The target is a PqqD family protein from an unclassified Brevibacterium, possibly a single domain of it: MPRKKDSSPKVHVVDTEYGQVLLNEADGAYLHLNATAALIKSRLDAGDDTDAIVRALVDEYDVDADTARRDVEAFCRALDEKGLR

The starting design is a 94-residue minibinder: MSEAVKRFLEVLDRILEELIEIVDKILGHLPIQLIEIIAFRREDGTWSLRFRYIGPEDEELEERAEEILEGYEEDEEFQEEASAAYEEFREELQ

Folding the sequences together gives this model.
């Protein structure tokens, strides 16, 4: 995707024992992603197919496919709103 | 990073740990967990906190999270650390 802005907000990323913590200085948001969410973000950043991610969640967790897809889509929207992808 | 910002981040970490605990207790261990804490400055110069999360809406969770955040909003140490960090951020953004 082409870059649209000359300056981006600073985002600090810290890996933790329980996931990741991100600090967005522009809006003062302090975010926690658990290990699974951080892994999903890494896969999305690498361009992985969301359908494949949803299938992996269904296979690894005891959740139905509709719930997994809804959660992944909500996660993607949250990342887009924060400028994290 | 300044000492004031470090102390404020430590306060945010404590709040996050409390929020994670109640999210886990009330909703269970969700496969995808995103918890957001937003600190914003009121017109009177004091600091307010807001909480968001990915997951099913739950009235008990929202009430207990609000109680936790209100406790920190009333904490003089939190207000002092937030203000100190804000002054450091403001100087760096000029």
């Amino acid at each position: 995707m082409p870059r649209k802005k000359d300056s981006s907000p600073k985002v600090h990323v810290v890996d933790t024992e329980y996931g990741q913590v991100l600090l967005n200085e522009a809006d003062g948001a302090y975010l926690h992603l658990n290990a699974t969410a951080a892994l999903i973000k890494s896969r999305l950043d690498a361009g992985d197919d969301t359908d494949a991610i949803v299938r992996a969640l269904v296979d690894e967790y005891d959740v139905d496919a509709d719930t997994a897809r809804r959660d992944v889509e909500a996660f993607c929207r949250a990342l887009d709103e924060k400028g994290l992808r | 990073m300044s000492e004031a910002v470090k102390r404020f981040l430590e306060v945010l970490d404590r709040i996050l740990e409390e929020l994670i605990e109640i999210v886990d207790k009330i909703l269970g261990h969700l496969p995808i967990q995103l918890i957001e804490i937003i600190a914003f400055r009121r017109e009177d110069g004091t600091w307010s906190l807001r909480f968001r999360y990915i997951g099913p809406e739950d009235e008990e969770l929202e009430e207990r999270a609000e109680e936790i955040l209100e406790g920190y909003e009333e904490d003089e140490e939190f207000q002092e650390e937030a203000s100190a960090a804000y002054e450091e951020f403001r100087e760096e953004l000029q």

The binder's first strand pairs with the target strand bearing Y30 and H32, and its first helix lies across that sheet. The loop between them reaches toward the target helices carrying A37, I40 and F75. All structures and binding effects here are computed, so however plausible, they remain unmeasured. Each candidate mutates the baseline, the best design so far.

## Candidate 1

Binder E36 packs against target A29 and L31 and forms a salt bridge with K82. What does E to F at position 36 do?

Prediction: Computed binding is about the same, so the baseline stays. The pose shifts, and the ring meets target L31, L33, F75 and A78. Nonpolar packing may offset the lost salt bridge.

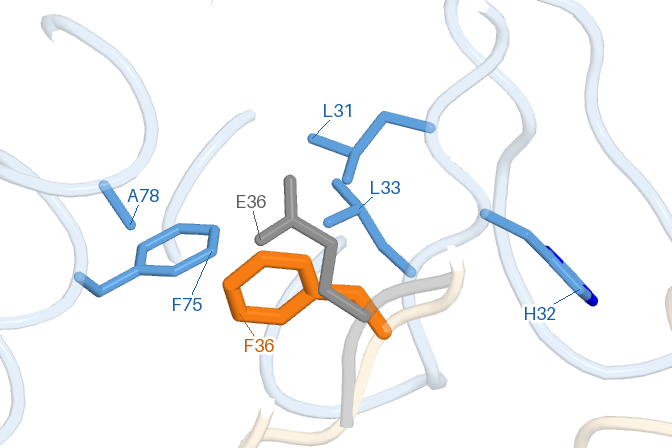
E to F at position 36 near target L31, L33 and F75, with the old binder overlaid on the new pose (old side chain gray, new orange, target residues blue). In every panel, a dashed line is a polar contact in that particular model; the text counts only contacts that most of the models share.

## Candidate 2

Binder L34, in the first strand, sits against target L31, L33 and F75. How does L to Q at position 34 fare?

Prediction: It is predicted to impair binding and is dropped. No reliable pose emerges, perhaps because a polar amide is costly to bury among nonpolar side chains.

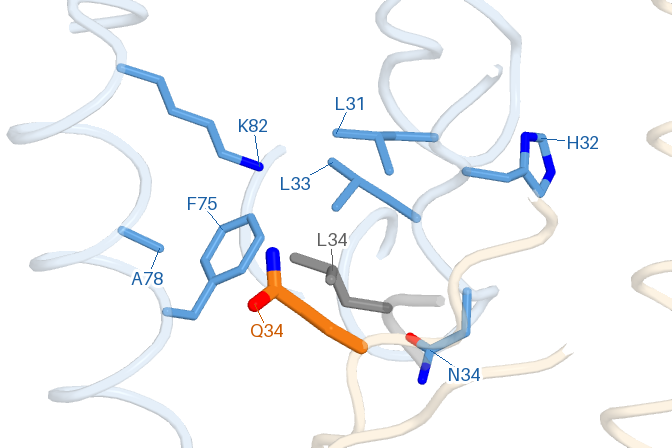
L to Q at position 34, with target L31, L33 and F75.

## Candidate 3

What about E to L at position 36, replacing the binder's partner for target K82?

Prediction: The candidate comes out about level and is set aside. In a different pose, the leucine touches target L31, L33 and F75, again suggesting a trade of charge pairing for packing.

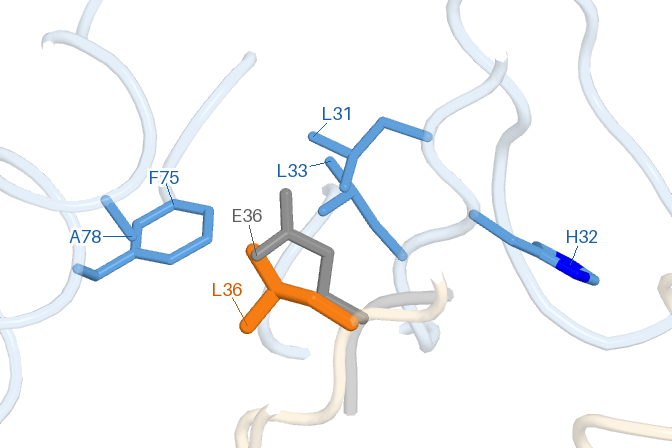
E to L at position 36 near target L31, L33 and F75, with the old binder overlaid on the new pose.

## Candidate 4

Binder I32 nestles among target A37, I40, L57, D71, V72 and F75, while I35 rests on target H32 and F89 on E25. What follows from I to V at position 32, I to A at 35 and F to Y at 89?

Prediction: The candidate is predicted to bind worse and is discarded. Its pose is uncertain. Shortening the isoleucines may cost packing, but the mutations cannot be separated here.

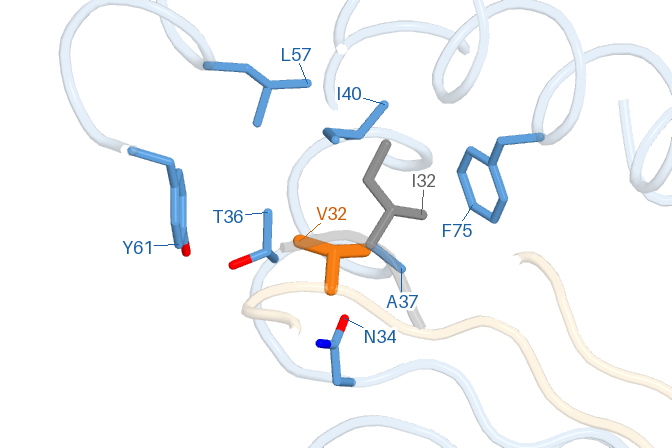
I to V at position 32, overlaid on the earlier pose near target A37, I40 and F75.

## Candidate 5

Binder L27, in the first helix, makes no lasting target contact. Does L to G at position 27 matter?

Prediction: Computed binding hardly moves, and the baseline stands. The glycine also stays clear of the target, which probably explains the tolerance, although binder Q33 loses touch with target H32.

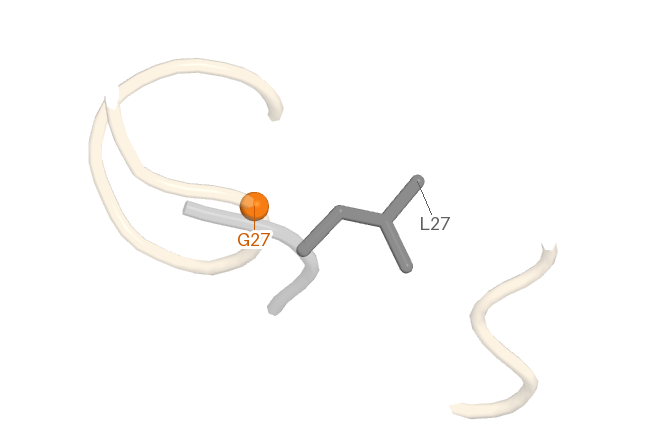
L to G at position 27, with no target residue close enough to draw.

## Candidate 6

Binder L30 makes a backbone hydrogen bond to target N34, I32 sits between the target helices, and E36 pairs with K82. What of L to D at position 30, I to V at 32 and E to D at 36?

Prediction: The combination comes out behind in the prediction and is dropped. With no dependable pose, the cause is unclear, though shorter side chains may fall short of their partners.

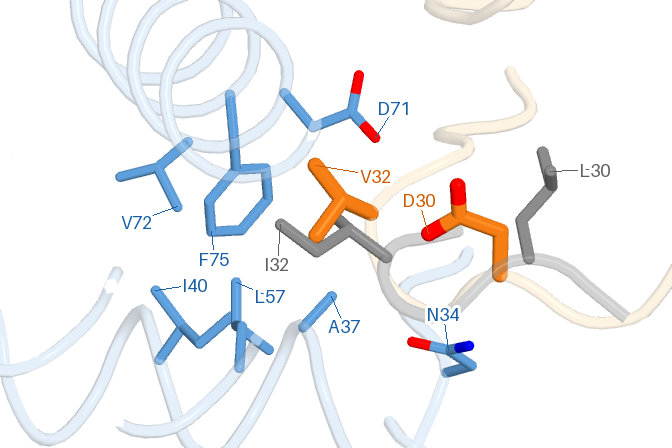
I to V at position 32 and L to D at 30, overlaid on the earlier pose near target N34, A37 and F75.

## Candidate 7

Binder L12, in the first helix, leans on target Y30. What does L to M at position 12 change?

Prediction: It is predicted to bind about as well and is not kept. Methionine also reaches Y30, so either nonpolar chain seems adequate.

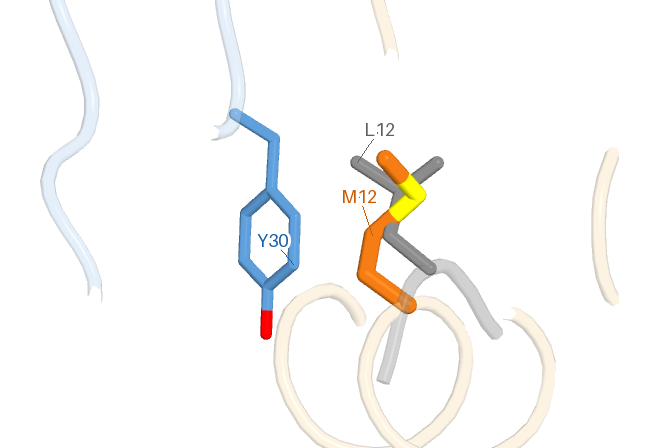
L to M at position 12, with target Y30.

## Candidate 8

In the binder loop, L30 and P31 hydrogen-bond through the backbone to target N34, P31 touches Y61, and I32 lies between the helices. How do L to K at position 30, P to M at 31 and I to R at 32 fare?

Prediction: Computed binding goes down, and the baseline stays. The model finds no convincing pose. Putting arginine in a largely nonpolar pocket is a plausible cause, but it is not tested alone.

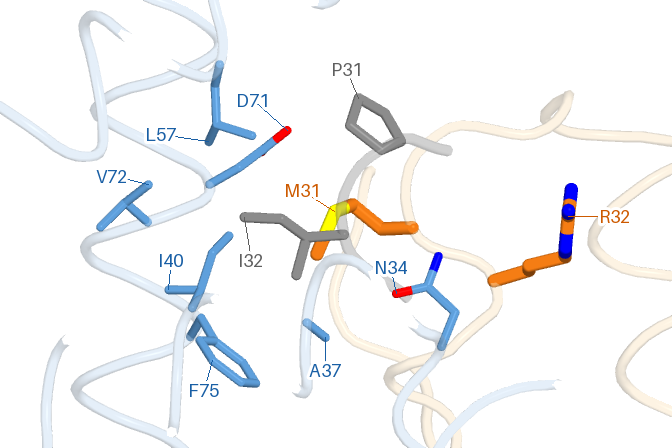
I to R at position 32 and P to M at 31, overlaid on the earlier pose near target N34, I40 and F75.

## Candidate 9

Binder D13, in the first helix, hydrogen-bonds to target Y30. What happens with D to L at position 13?

Prediction: Predicted binding is essentially unchanged, so the mutation is left behind. Leucine only grazes target T16 and V21, suggesting that the hydrogen bond is dispensable.

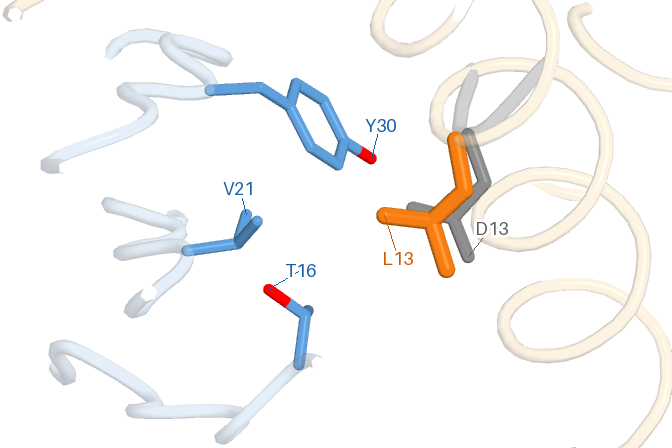
D to L at position 13, with target T16, V21 and Y30.

## Candidate 10

What does L to S at position 34 do where the binder meets target L31, L33 and F75?

Prediction: The candidate is predicted to bind worse and is dropped. As with glutamine, no pose is trustworthy. Both polar replacements fall behind despite their different sizes, which points to a need for nonpolar packing.

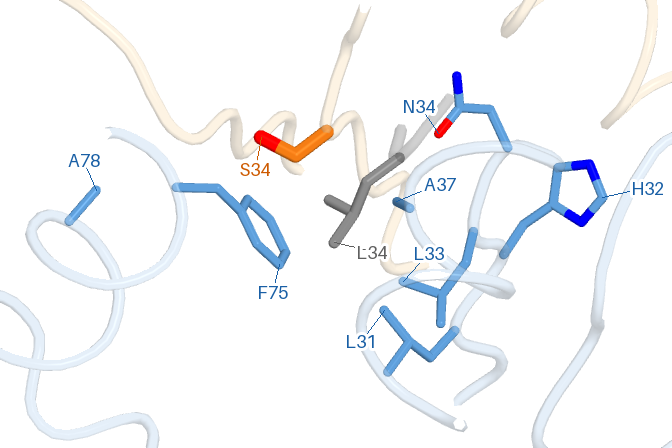
L to S at position 34, with target L31, L33 and F75.

## Candidate 11

Binder I54, in the second strand, touches target A74 and F75. Does I to L at position 54 make a difference?

Prediction: It is predicted to improve binding and becomes the baseline. Leucine has the same partners, so the contacts do not explain the gain. Its different branching may fit the helix surface better.

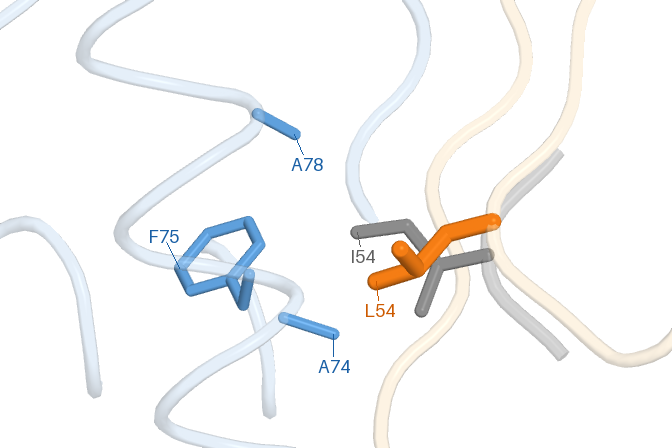
I to L at position 54, with target A74, F75 and A78.

## Candidate 12

Binder I32 now contacts target A37, I40, D71, V72 and F75. What does I to V at position 32 do alone?

Prediction: Computed binding goes down, so isoleucine stays. Valine no longer reaches target V72, and binder P31 loses target Y61. The pocket is probably underfilled, which may also contribute in candidates 4 and 6.

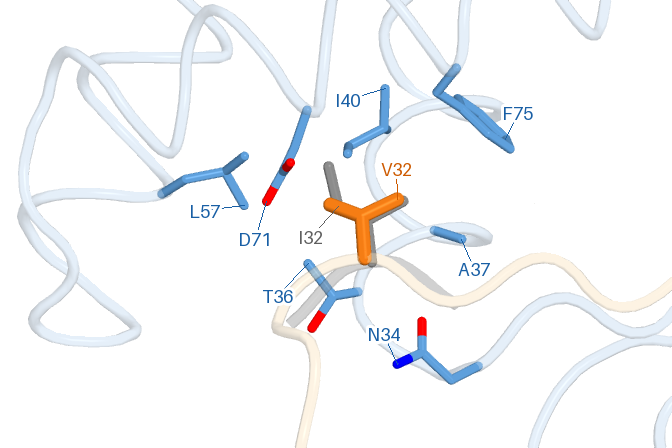
I to V at position 32, with target A37, I40, D71 and F75.

## Candidate 13

Binder F8, in the first helix, has no persistent target contact. How does F to R at position 8 fare?

Prediction: It comes out far ahead in the prediction and is the new baseline. Arginine packs against target L23 and G28 and hydrogen-bonds to the D27 backbone. Binder M1, V5 and I20 also gain contacts with target V14, H12 and Y18, respectively. The benefit could come from arginine itself or from the helix settling once the bulky ring is gone.

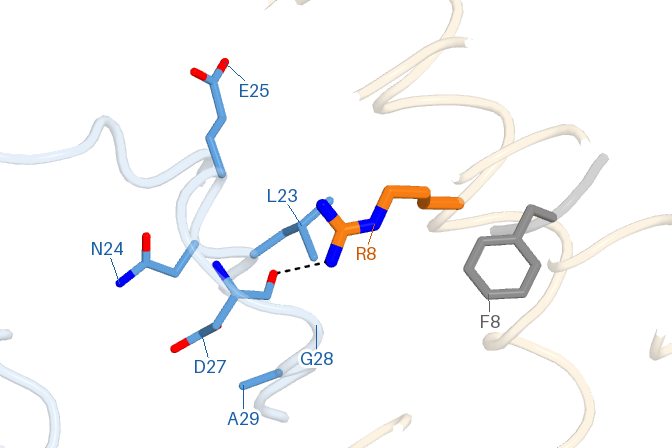
F to R at position 8, with target L23, D27 and G28.

## Candidate 14

Binder R8 meets target L23, D27 and G28, D13 bonds to Y30, and P31 touches Y61 while its backbone bonds to N34 and T36. What follows from R to G at position 8, D to M at 13 and P to F at 31?

Prediction: The candidate is predicted to bind better, and all three mutations enter the baseline. Binder G8 only brushes target Y30, but M13 packs against T16 and Y18. Binder F31 keeps the backbone bonds and covers target T36, L57, Y61 and V63. Added packing may outweigh the lost arginine contacts, though no single mutation can be credited.

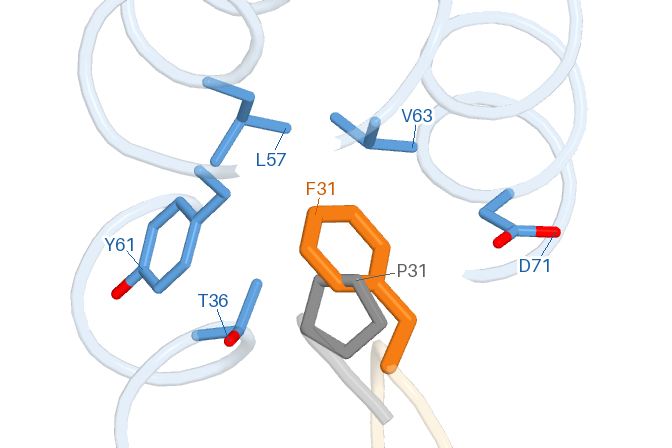
P to F at position 31, with target T36, L57, Y61 and V63.

## Candidate 15

Binder Q33, in the loop, packs against and hydrogen-bonds to target H32 and N34. What does Q to N at position 33 do?

Prediction: Computed binding falls sharply, and glutamine stays. Asparagine keeps N34 but loses H32, probably because it is too short. Binder I35 also stops packing on that histidine, and A39 loses its backbone bond to target G28. Since Q33 loses H32 harmlessly in candidate 5, the wider loosening may matter too.

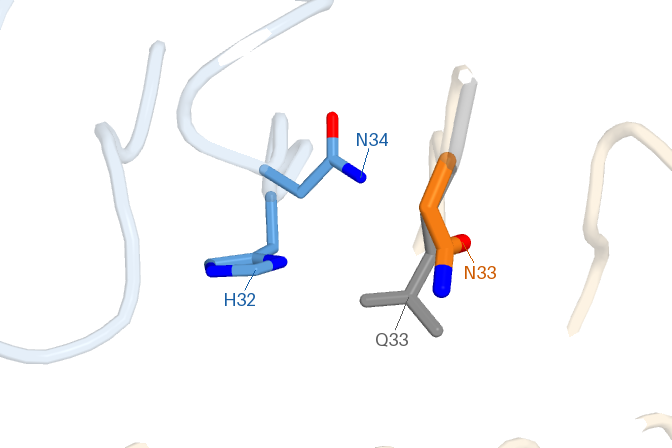
Q to N at position 33, with target H32 and N34.

## Candidate 16

Binder L16 rests on target H32, while E18 and G55 have no regular target partners. What of L to I at position 16, E to R at 18 and G to M at 55?

Prediction: The candidate is predicted to bind far worse and is discarded. Binder M55 reaches target D71, A74 and F75, but I16 and R18 make no lasting contact. Binder Q33 also loses target H32, and A39 its bond to G28. These losses may be responsible, though which mutation causes them is unresolved.

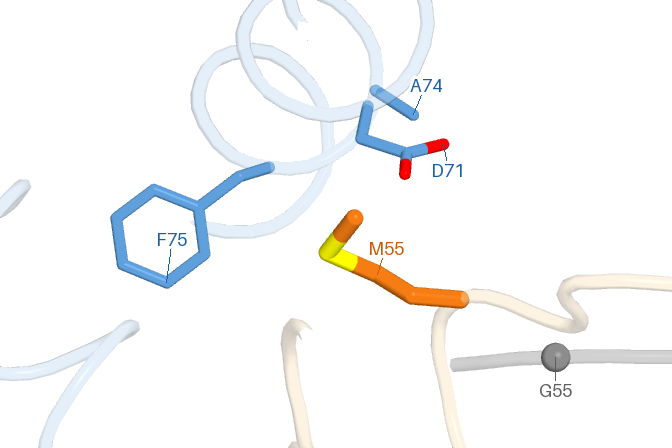
G to M at position 55, with target D71, A74 and F75.

## Candidate 17

Binder I35, in the first strand, pairs with the backbone of target H32 and packs against that residue. How does I to A at position 35 fare alone?

Prediction: It is predicted to impair binding greatly and is dropped. The backbone bond survives, but the packing disappears, as does binder A39's bond to target G28. The larger side chain probably helps seat the strand.

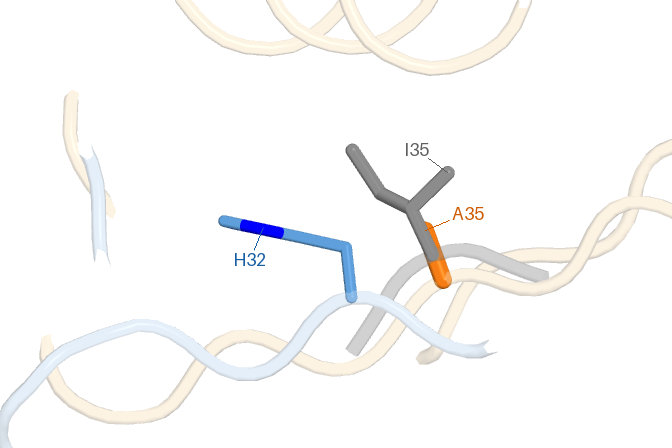
I to A at position 35, with target H32.

## Candidate 18

Binder G8 skims target Y30, while L16 and I35 both contact target H32. What happens with G to R at position 8, L to I at 16 and I to A at 35?

Prediction: The candidate comes out far behind in the prediction, leaving the baseline in place. Binder R8 only grazes target G28 and Y30, I16 turns to V21 and Y30, and A35 keeps just its backbone bond. Given candidate 17, the alanine may be enough to explain the drop.

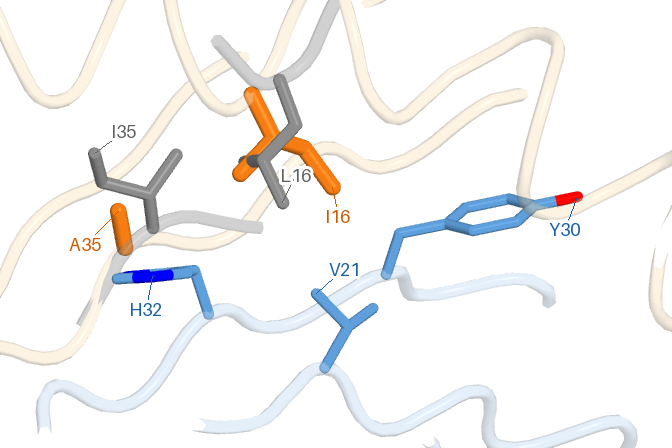
I to A at position 35 and L to I at 16, with target V21, Y30 and H32.

## Candidate 19

Binder F31 covers target T36, L57, Y61 and V63. What does F to L at position 31 change?

Prediction: Computed binding stays about level, and the baseline is retained. Leucine keeps the backbone bonds and the packing on target T36 and Y61, so the ring's reach to L57 and V63 seems to add little.

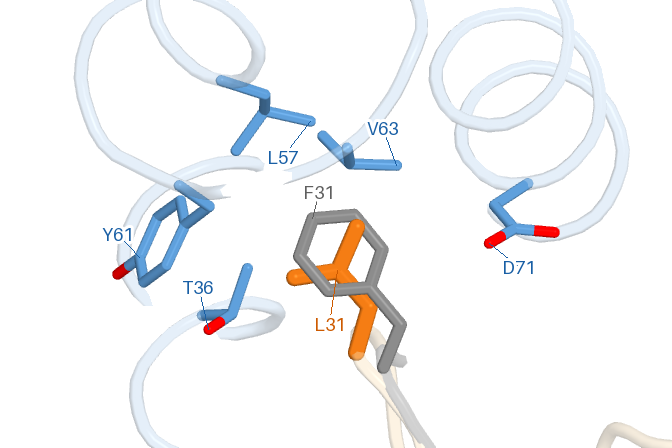
F to L at position 31, with target T36, L57, Y61 and V63.

## What this target wants

The best design is candidate 14, predicted to bind far better than the start, with a confidently modelled interface. It carries F to G at position 8, D to M at 13, P to F at 31 and I to L at 54.

Final sequence: MSEAVKRGLEVLMRILEELIEIVDKILGHLFIQLIEIIAFRREDGTWSLRFRYLGPEDEELEERAEEILEGYEEDEEFQEEASAAYEEFREELQ

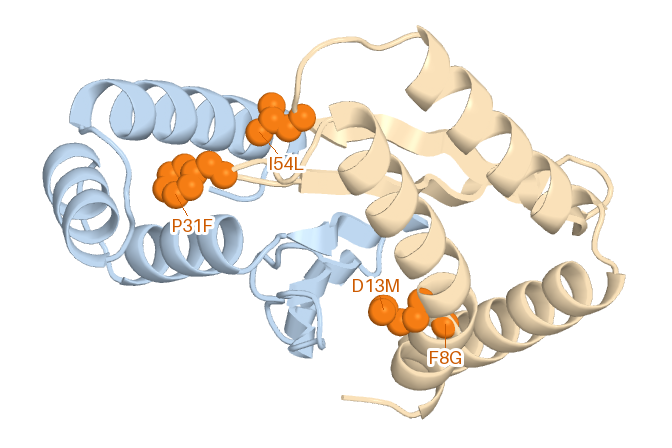
The final complex, with the target pale blue, the binder pale orange and the side chains that differ from the start as orange spheres.

The predictions favor a binder anchored by positions 32 to 35, with backbone pairing along the target strand. They favor isoleucine at 32 to fill the pocket by target I40, V72 and F75, and leucine at 34 against target L31, L33 and F75. Target H32 appears to want the reach of glutamine at binder position 33 and the bulk of isoleucine at 35. Nearby, leucine is preferred to isoleucine at 54.

Other binder positions look more forgiving. Position 31 accepts phenylalanine or leucine, 12 accepts leucine or methionine, and 36 can exchange its salt bridge for nonpolar packing. At 8, arginine is favored over phenylalanine, and glycine serves alongside M13 and F31. The predictions argue against polar side chains at 34 and against shortening 32, 33 or 35, even when the chemistry stays similar.